A tryptophan sits among the helices of this binding site, with methionine, leucine and isoleucine side chains for company and several polar and acidic residues nearby. It belongs to our target, a DUF2384 domain-containing protein from Chromatiales.

The target sequence is: MTLAVATNNASKDKAMVLAKALFNAGRGLGLSQTLIGRIVGKNRSTITRSGVDPESQNGQLALLLVRCYRSLYALMDGNEEQMKHWMHTPNRHTGGIPAEQMLSVAGLVHVYDYLEAIRGKV

The starting design, a helical minibinder of 70 residues, is: SRSEALSAIIQLKFAVHAALQIRDRKKRRAALEEIERQLRKVIEENKDDPDIVSAARQALNKVLRLLRAD

All structures and binding effects here are model predictions, not experimental findings. Each mutant is made from the best design so far, called the reference, and compared with it. Edits are always in the binder, and every residue numbered above 70 is the target's.

## Ile10Gln + Lys13Tyr

What does Ile10Gln + Lys13Tyr do on the binder's first helix? Predicted affinity decreases sharply. Ile10 lies against target Met76, Gln82, His85 and Trp86, while the polar glutamine keeps only Met76 and Trp86. Lys13 forms a salt bridge with Asp77 and hydrogen bonds to Gln82 and the Met76 backbone, all lost with tyrosine. Either edit could be responsible, and neither is kept.

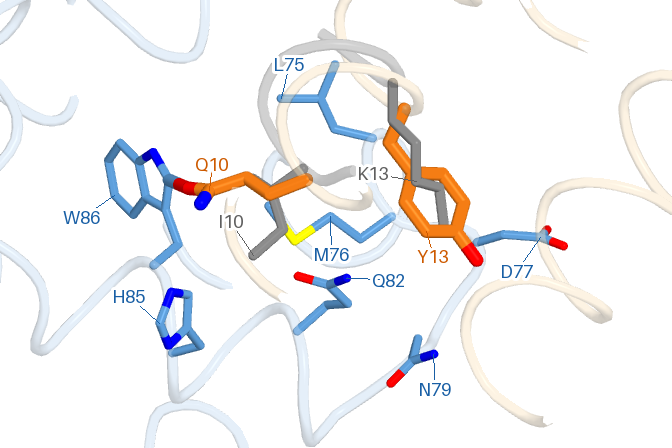
Ile10Gln + Lys13Tyr near target Met76, Asp77, Gln82 and Trp86, with old side chains gray, new ones orange and target residues blue. Throughout, dashed lines are the polar contacts of just the one model drawn; the description keeps to bonds found in a majority of the models.

## Arg2His + Ala18Lys

How does Arg2His + Ala18Lys fare, toward opposite ends of that helix? It is computed to be favorable and becomes the reference. Histidine gives up the salt bridge from Arg2 to target Glu81, while Lys18 rests against Ile118, which alanine hardly reached. Lysine's long hydrocarbon stem may supply useful packing, but the two effects cannot be separated.

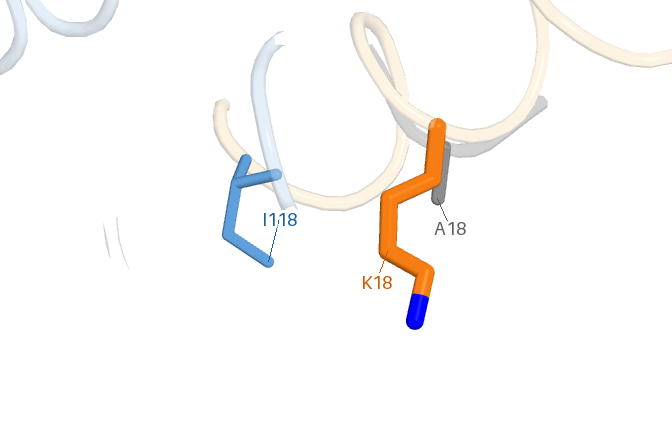
Ala18Lys beside target Ile118.

## Ser3Ala + Leu6Val

What happens when Ser3Ala + Leu6Val trims two side chains early in the first helix? The pair is expected to hurt badly and is dropped. Ala3 loses the backbone hydrogen bond with target His85. Val6 still touches His85, but being shorter than leucine, it may cover that surface less well.

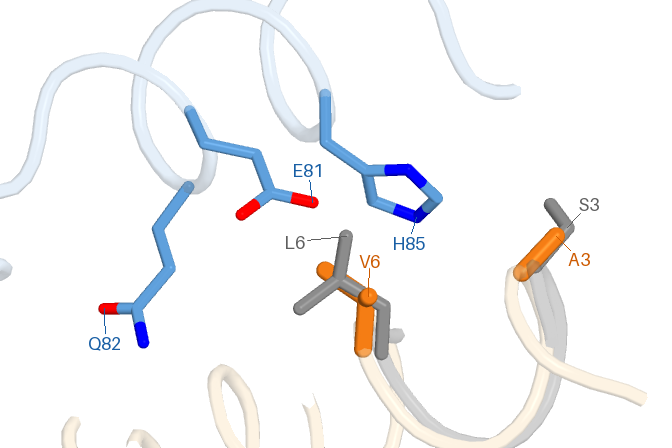
Ser3Ala + Leu6Val with target Glu81, Gln82 and His85.

## Leu6Tyr + Ile9Val

Does Leu6Tyr + Ile9Val make a difference? It is predicted to be neutral, so the reference stays. Tyr6 keeps the contact with target His85 and adds Gln82, while Val9 loses the faint touch Ile9 had on Gln82. Position 6 seems to have room for a ring.

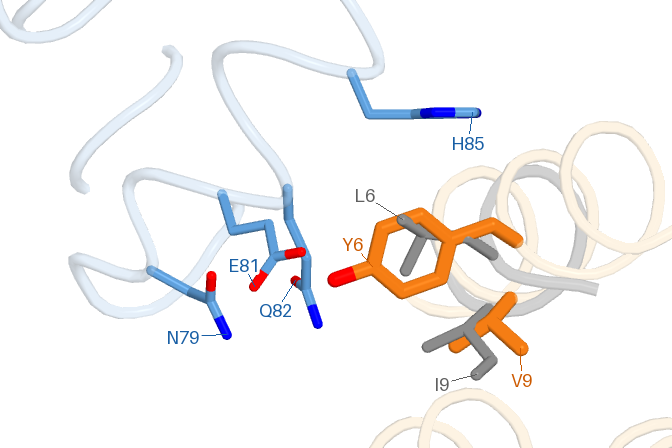
Leu6Tyr + Ile9Val with target Asn79, Glu81, Gln82 and His85.

## Ile10Met

What comes of Ile10Met, one hydrophobic residue for another? It is computed to be strongly unfavorable and is set aside. Methionine meets the same target residues as isoleucine: Met76, Gln82, His85 and Trp86. Binder Ser3 loses its backbone hydrogen bond with His85, but the contacts otherwise explain little. Perhaps a longer, more flexible chain fits this spot poorly.

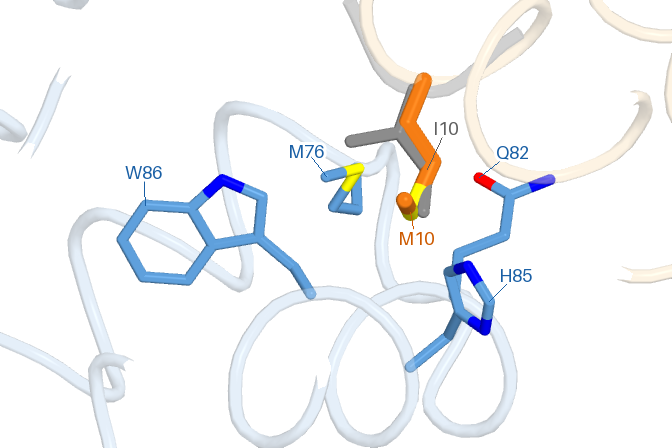
Ile10Met among target Met76, Gln82, His85 and Trp86.

## Leu6Ile

Does moving a branch point, as Leu6Ile does, matter? Predicted affinity is essentially unchanged, and leucine stays. Both isomers lean on target His85, which suggests that exact shape matters little here when size and hydrophobicity are preserved.

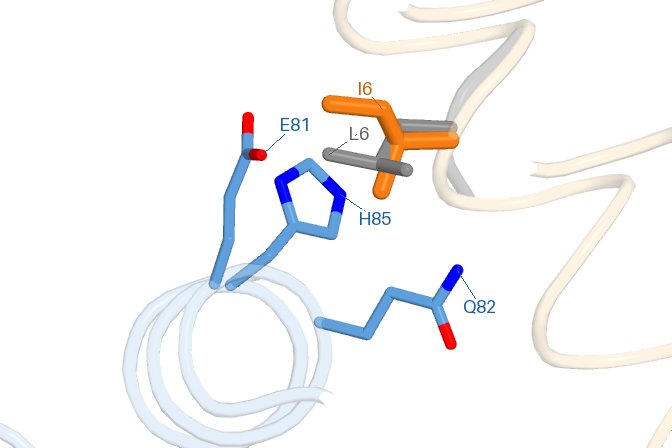
Leu6Ile next to target Glu81, Gln82 and His85.

## Leu6Asn + His17Arg

What about Leu6Asn + His17Arg? The combination is predicted to be deleterious and is not kept. Asn6 retains target His85 and adds a hydrogen bond to Glu81, while Arg17 retains Leu75 and adds Ile118. However, binder Gln21 loses its bond to the Ile118 backbone, and binder Asp51 ends up near the like charge of Glu81. Those costs, along with the loss of a greasy leucine, may outweigh the gains.

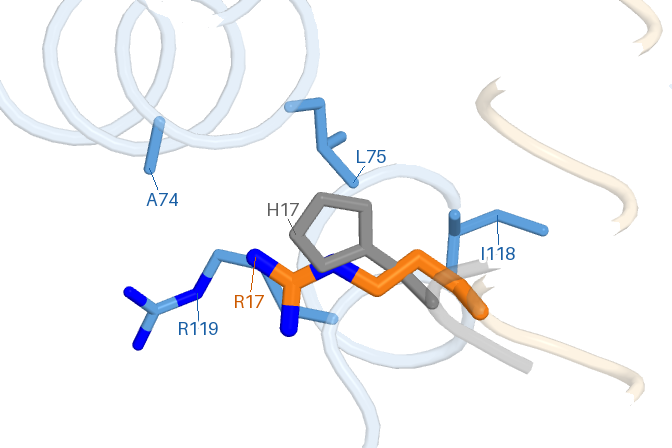
His17Arg with target Ala74, Leu75, Ile118 and Arg119.

## Ile9Thr + Phe14Trp

How does the interface respond to Ile9Thr + Phe14Trp? Predicted affinity decreases steeply, and the reference stands. The mutant cannot be placed reliably on the target, so its contacts are unknown. In the reference, Ile9 only grazes Gln82, whereas Phe14 nestles among target Leu72, Leu75, Met76, Trp86, Tyr114 and Ile118. An oversized ring in that hydrophobic pocket is the likelier cause, though it is not tested alone.

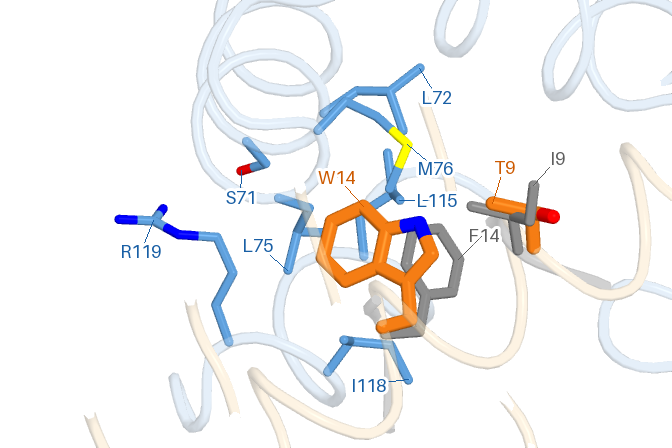
Ile9Thr + Phe14Trp laid onto the reference pose, with target Leu72, Leu75, Met76, Leu115 and Ile118.

## Phe14Met + Lys18Ala

What follows from Phe14Met + Lys18Ala, which removes the ring and restores the original alanine? The pair is computed to be neutral and is not carried forward. Met14 keeps target Met76, Trp86 and Ile118 but loses the rest of the pocket, and Ala18 scarcely reaches Ile118. A flexible hydrophobic chain apparently can stand in for phenylalanine. The result also cautions against crediting Lys18 alone for the earlier gain.

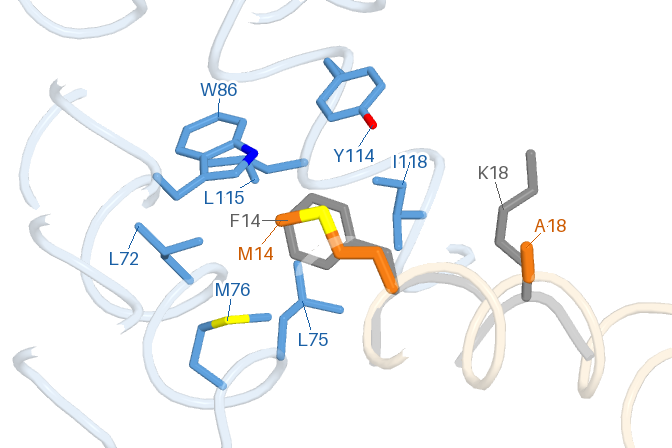
Phe14Met + Lys18Ala with target Leu75, Met76, Trp86, Tyr114 and Ile118.

## Ala55Gln

What does Ala55Gln do on the third helix? Predicted affinity increases, and this mutant becomes the reference. Alanine only brushes target Gln82, whereas glutamine hydrogen bonds to both Glu81 and Gln82. Its amide can donate and accept hydrogen bonds, which probably suits this polar edge of the site.

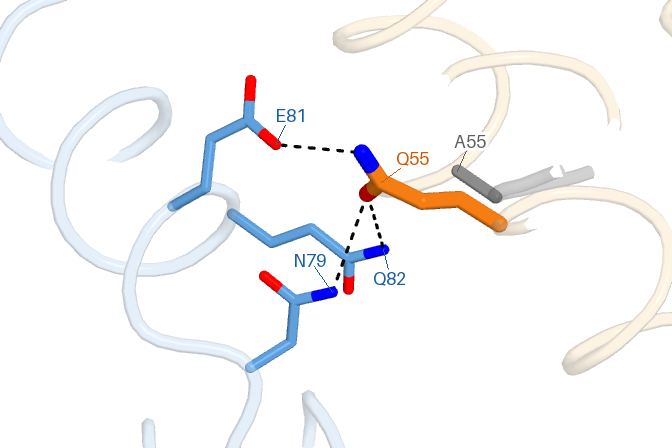
Ala55Gln facing target Asn79, Glu81 and Gln82.

## Ser3Asp

Does the negative charge of Ser3Asp change anything? It is expected neither to help nor to hurt, so serine remains. Aspartate rests against target His85 without the backbone hydrogen bond seen with serine, suggesting that this bond is dispensable.

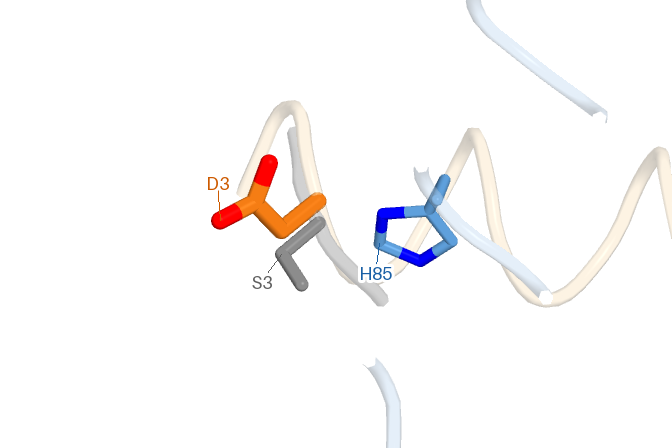
Ser3Asp beside target His85.

## His17Leu

How does His17Leu, trading a polar ring for an aliphatic chain, turn out? It is computed to be unfavorable, and histidine stays. In the current reference, His17 lies against target Leu75 and Ile118, which leucine hardly reaches. Binder Phe14 also loses Leu72 and Tyr114, and Lys18 loses Ile118. Histidine may help seat this whole stretch of helix, something extra hydrophobicity does not guarantee.

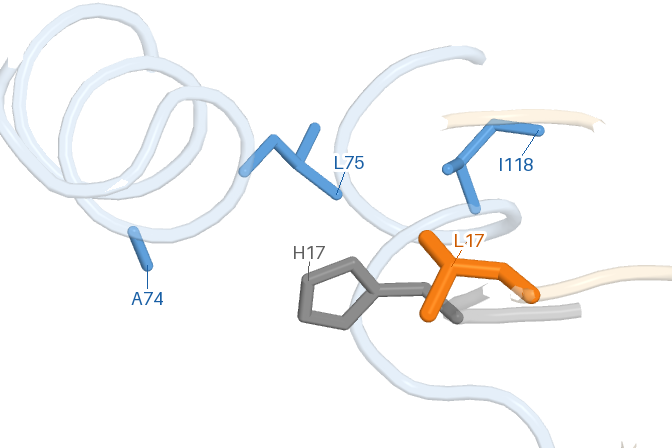
His17Leu with target Ala74, Leu75 and Ile118.

## Ile10Val + Asp51Ser

What is the effect of Ile10Val + Asp51Ser, on the first and third helices? The pair is predicted to be beneficial, and both edits enter the reference. Val10 keeps target Met76, Gln82 and Trp86 while letting go of His85, and binder Phe14 now reaches Leu115. Ser3 loses its bond with His85, and Gln21 its contact with Gly120.

Asp51 had no stable contact, and Ser51 only skims target Glu81. The smaller valine may let the helix settle, or removing a negative charge near Glu81 may ease repulsion. Neither edit is tested alone.

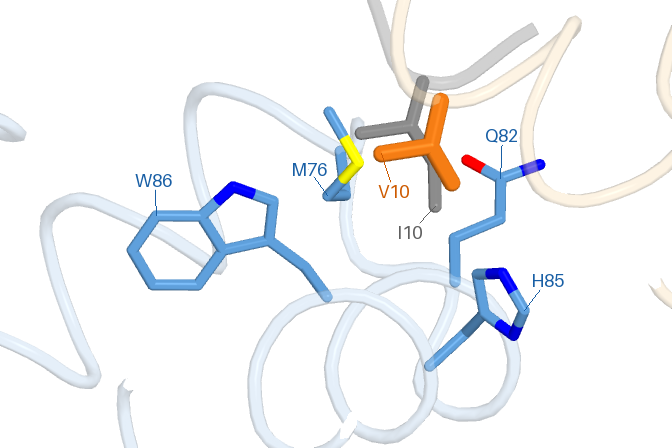
Ile10Val among target Met76, Gln82, His85 and Trp86.

## Leu6Asn

What does Leu6Asn do on its own? It is expected to hurt greatly and is discarded. Leu6 now lies against target Glu81 and His85, while asparagine makes only glancing contact, and binder Gln55 loses its hydrogen bond to Glu81. Given that isoleucine and tyrosine are tolerated and the valine mutant is not, this position probably needs a sizable nonpolar surface.

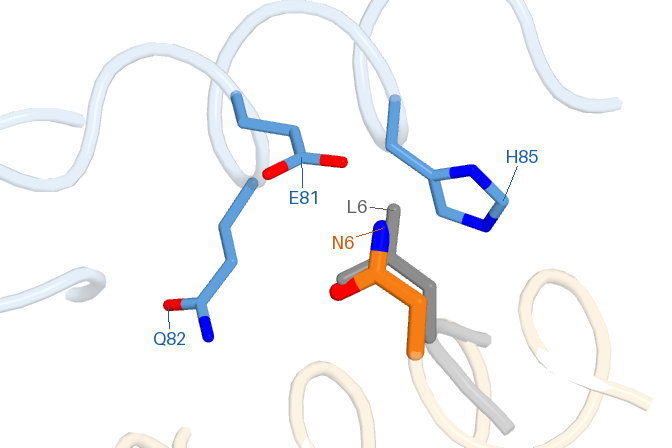
Leu6Asn next to target Glu81, Gln82 and His85.

## His2Asp + Phe14Tyr

Where does His2Asp + Phe14Tyr lead? It is predicted to be highly deleterious, leaving the reference in place. No dependable bound structure emerges, so any explanation is tentative. His2 hydrogen bonds to target Glu81 in the reference, and aspartate could repel that residue. Tyrosine, meanwhile, would bring a hydroxyl into the hydrophobic pocket around Phe14, possibly without a partner.

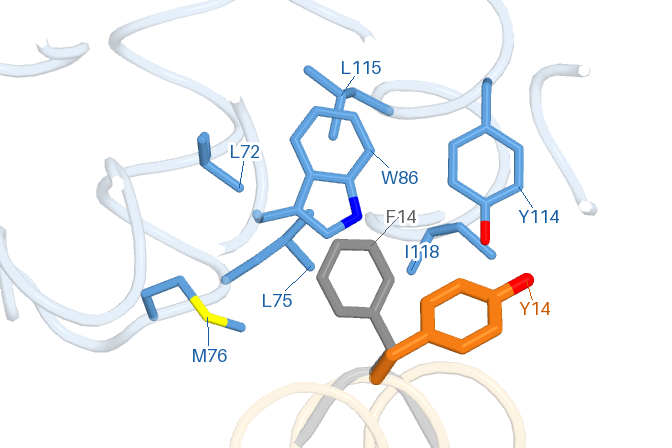
Phe14Tyr laid onto the reference pose, with target Leu72, Met76, Trp86, Tyr114 and Leu115.

## Gln21Ile + Gln55Arg

What if Gln21Ile + Gln55Arg replaces two amides? Predicted affinity decreases by a wide margin, and both glutamines stay. Gln21 hydrogen bonds to the backbone of target Ala117 and Ile118, which an isoleucine side chain cannot do. Gln55 bonds to Asn79, Glu81 and Gln82, while arginine merely rests on Asn79. Losing polar links at both ends of the site plausibly explains the drop, though each edit's share is unknown.

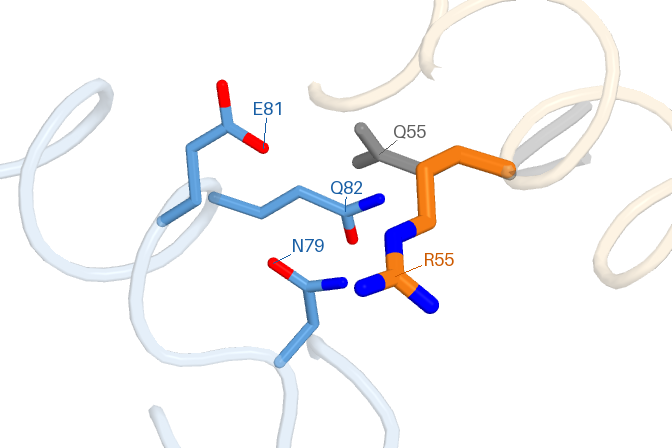
Gln55Arg facing target Asn79, Glu81 and Gln82.

## Lys13Asn + Ser51Asn

And if Lys13Asn + Ser51Asn introduces two amides? This mutant is computed to be very unfavorable and is left behind. Asn13 still touches target Met76 and bonds to Gln82, but loses the Asp77 salt bridge and the bond to the Met76 backbone. Position 51 stays at the fringe of Glu81. The contacts point to lysine's length and charge, as they do in the Lys13Tyr pair, though neither mutant isolates them.

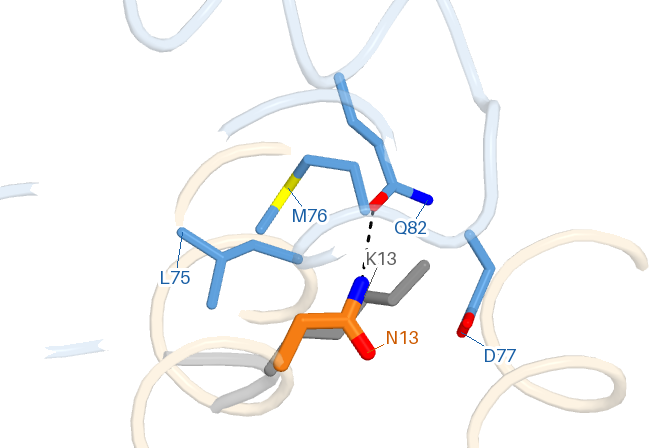
Lys13Asn with target Leu75, Met76, Asp77 and Gln82.

## Leu6Met

How does the unbranched chain of Leu6Met compare? It is predicted to be neutral, and leucine is retained. Methionine covers target Glu81 and His85 as leucine does. Binder Ser7 gains a backbone hydrogen bond with His85, while His2 loses its bond to Glu81. Again, position 6 appears to accept varied hydrophobic shapes.

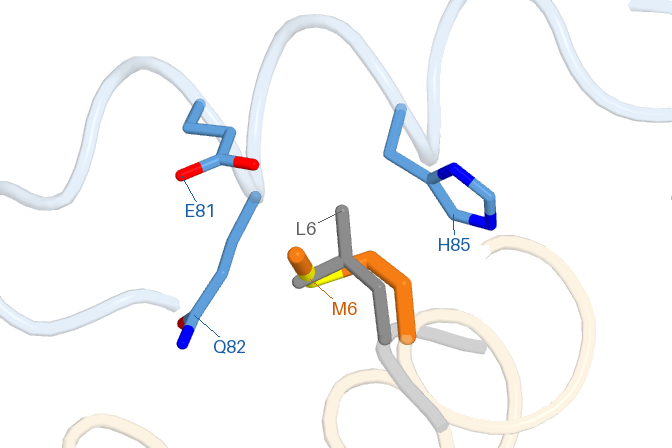
Leu6Met next to target Glu81, Gln82 and His85.

## What this target wants

The best design carries Arg2His + Ile10Val + Ala18Lys + Asp51Ser + Ala55Gln. Its predicted affinity is far higher than that of the starting design, and its interface is modelled with confidence.

Its sequence is: SHSEALSAIVQLKFAVHKALQIRDRKKRRAALEEIERQLRKVIEENKDDPSIVSQARQALNKVLRLLRAD

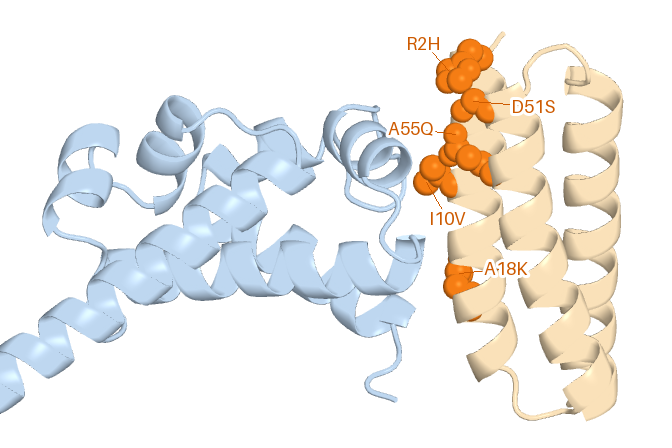
The whole final complex, with the target pale blue, the binder pale orange and side chains that differ from the start as orange spheres.

The predictions favor a hydrophobic stripe along the binder's first helix. Position 14 fills the pocket around target Met76, Trp86 and Ile118 with phenylalanine, or possibly methionine. Position 10 suits a compact, branched valine or isoleucine. Position 6, over Glu81 and His85, accepts several largely nonpolar side chains of about leucine's size or more, and histidine is preferred to leucine at 17.

Around that stripe, they favor polar groups that reach specific partners: Lys13 for target Asp77 and the Met76 backbone, Gln21 for the backbone of Ala117 and Ile118, and Gln55 for Asn79, Glu81 and Gln82. A small neutral residue at 51 may also help.

The clearest things to avoid are asparagine at 6, methionine at 10 and leucine at 17, each computed to be unfavorable alone. Paired edits add less certain warnings against tryptophan or tyrosine at 14, replacing Lys13 or the hydrogen-bonding glutamines, and placing negative charge near target Glu81.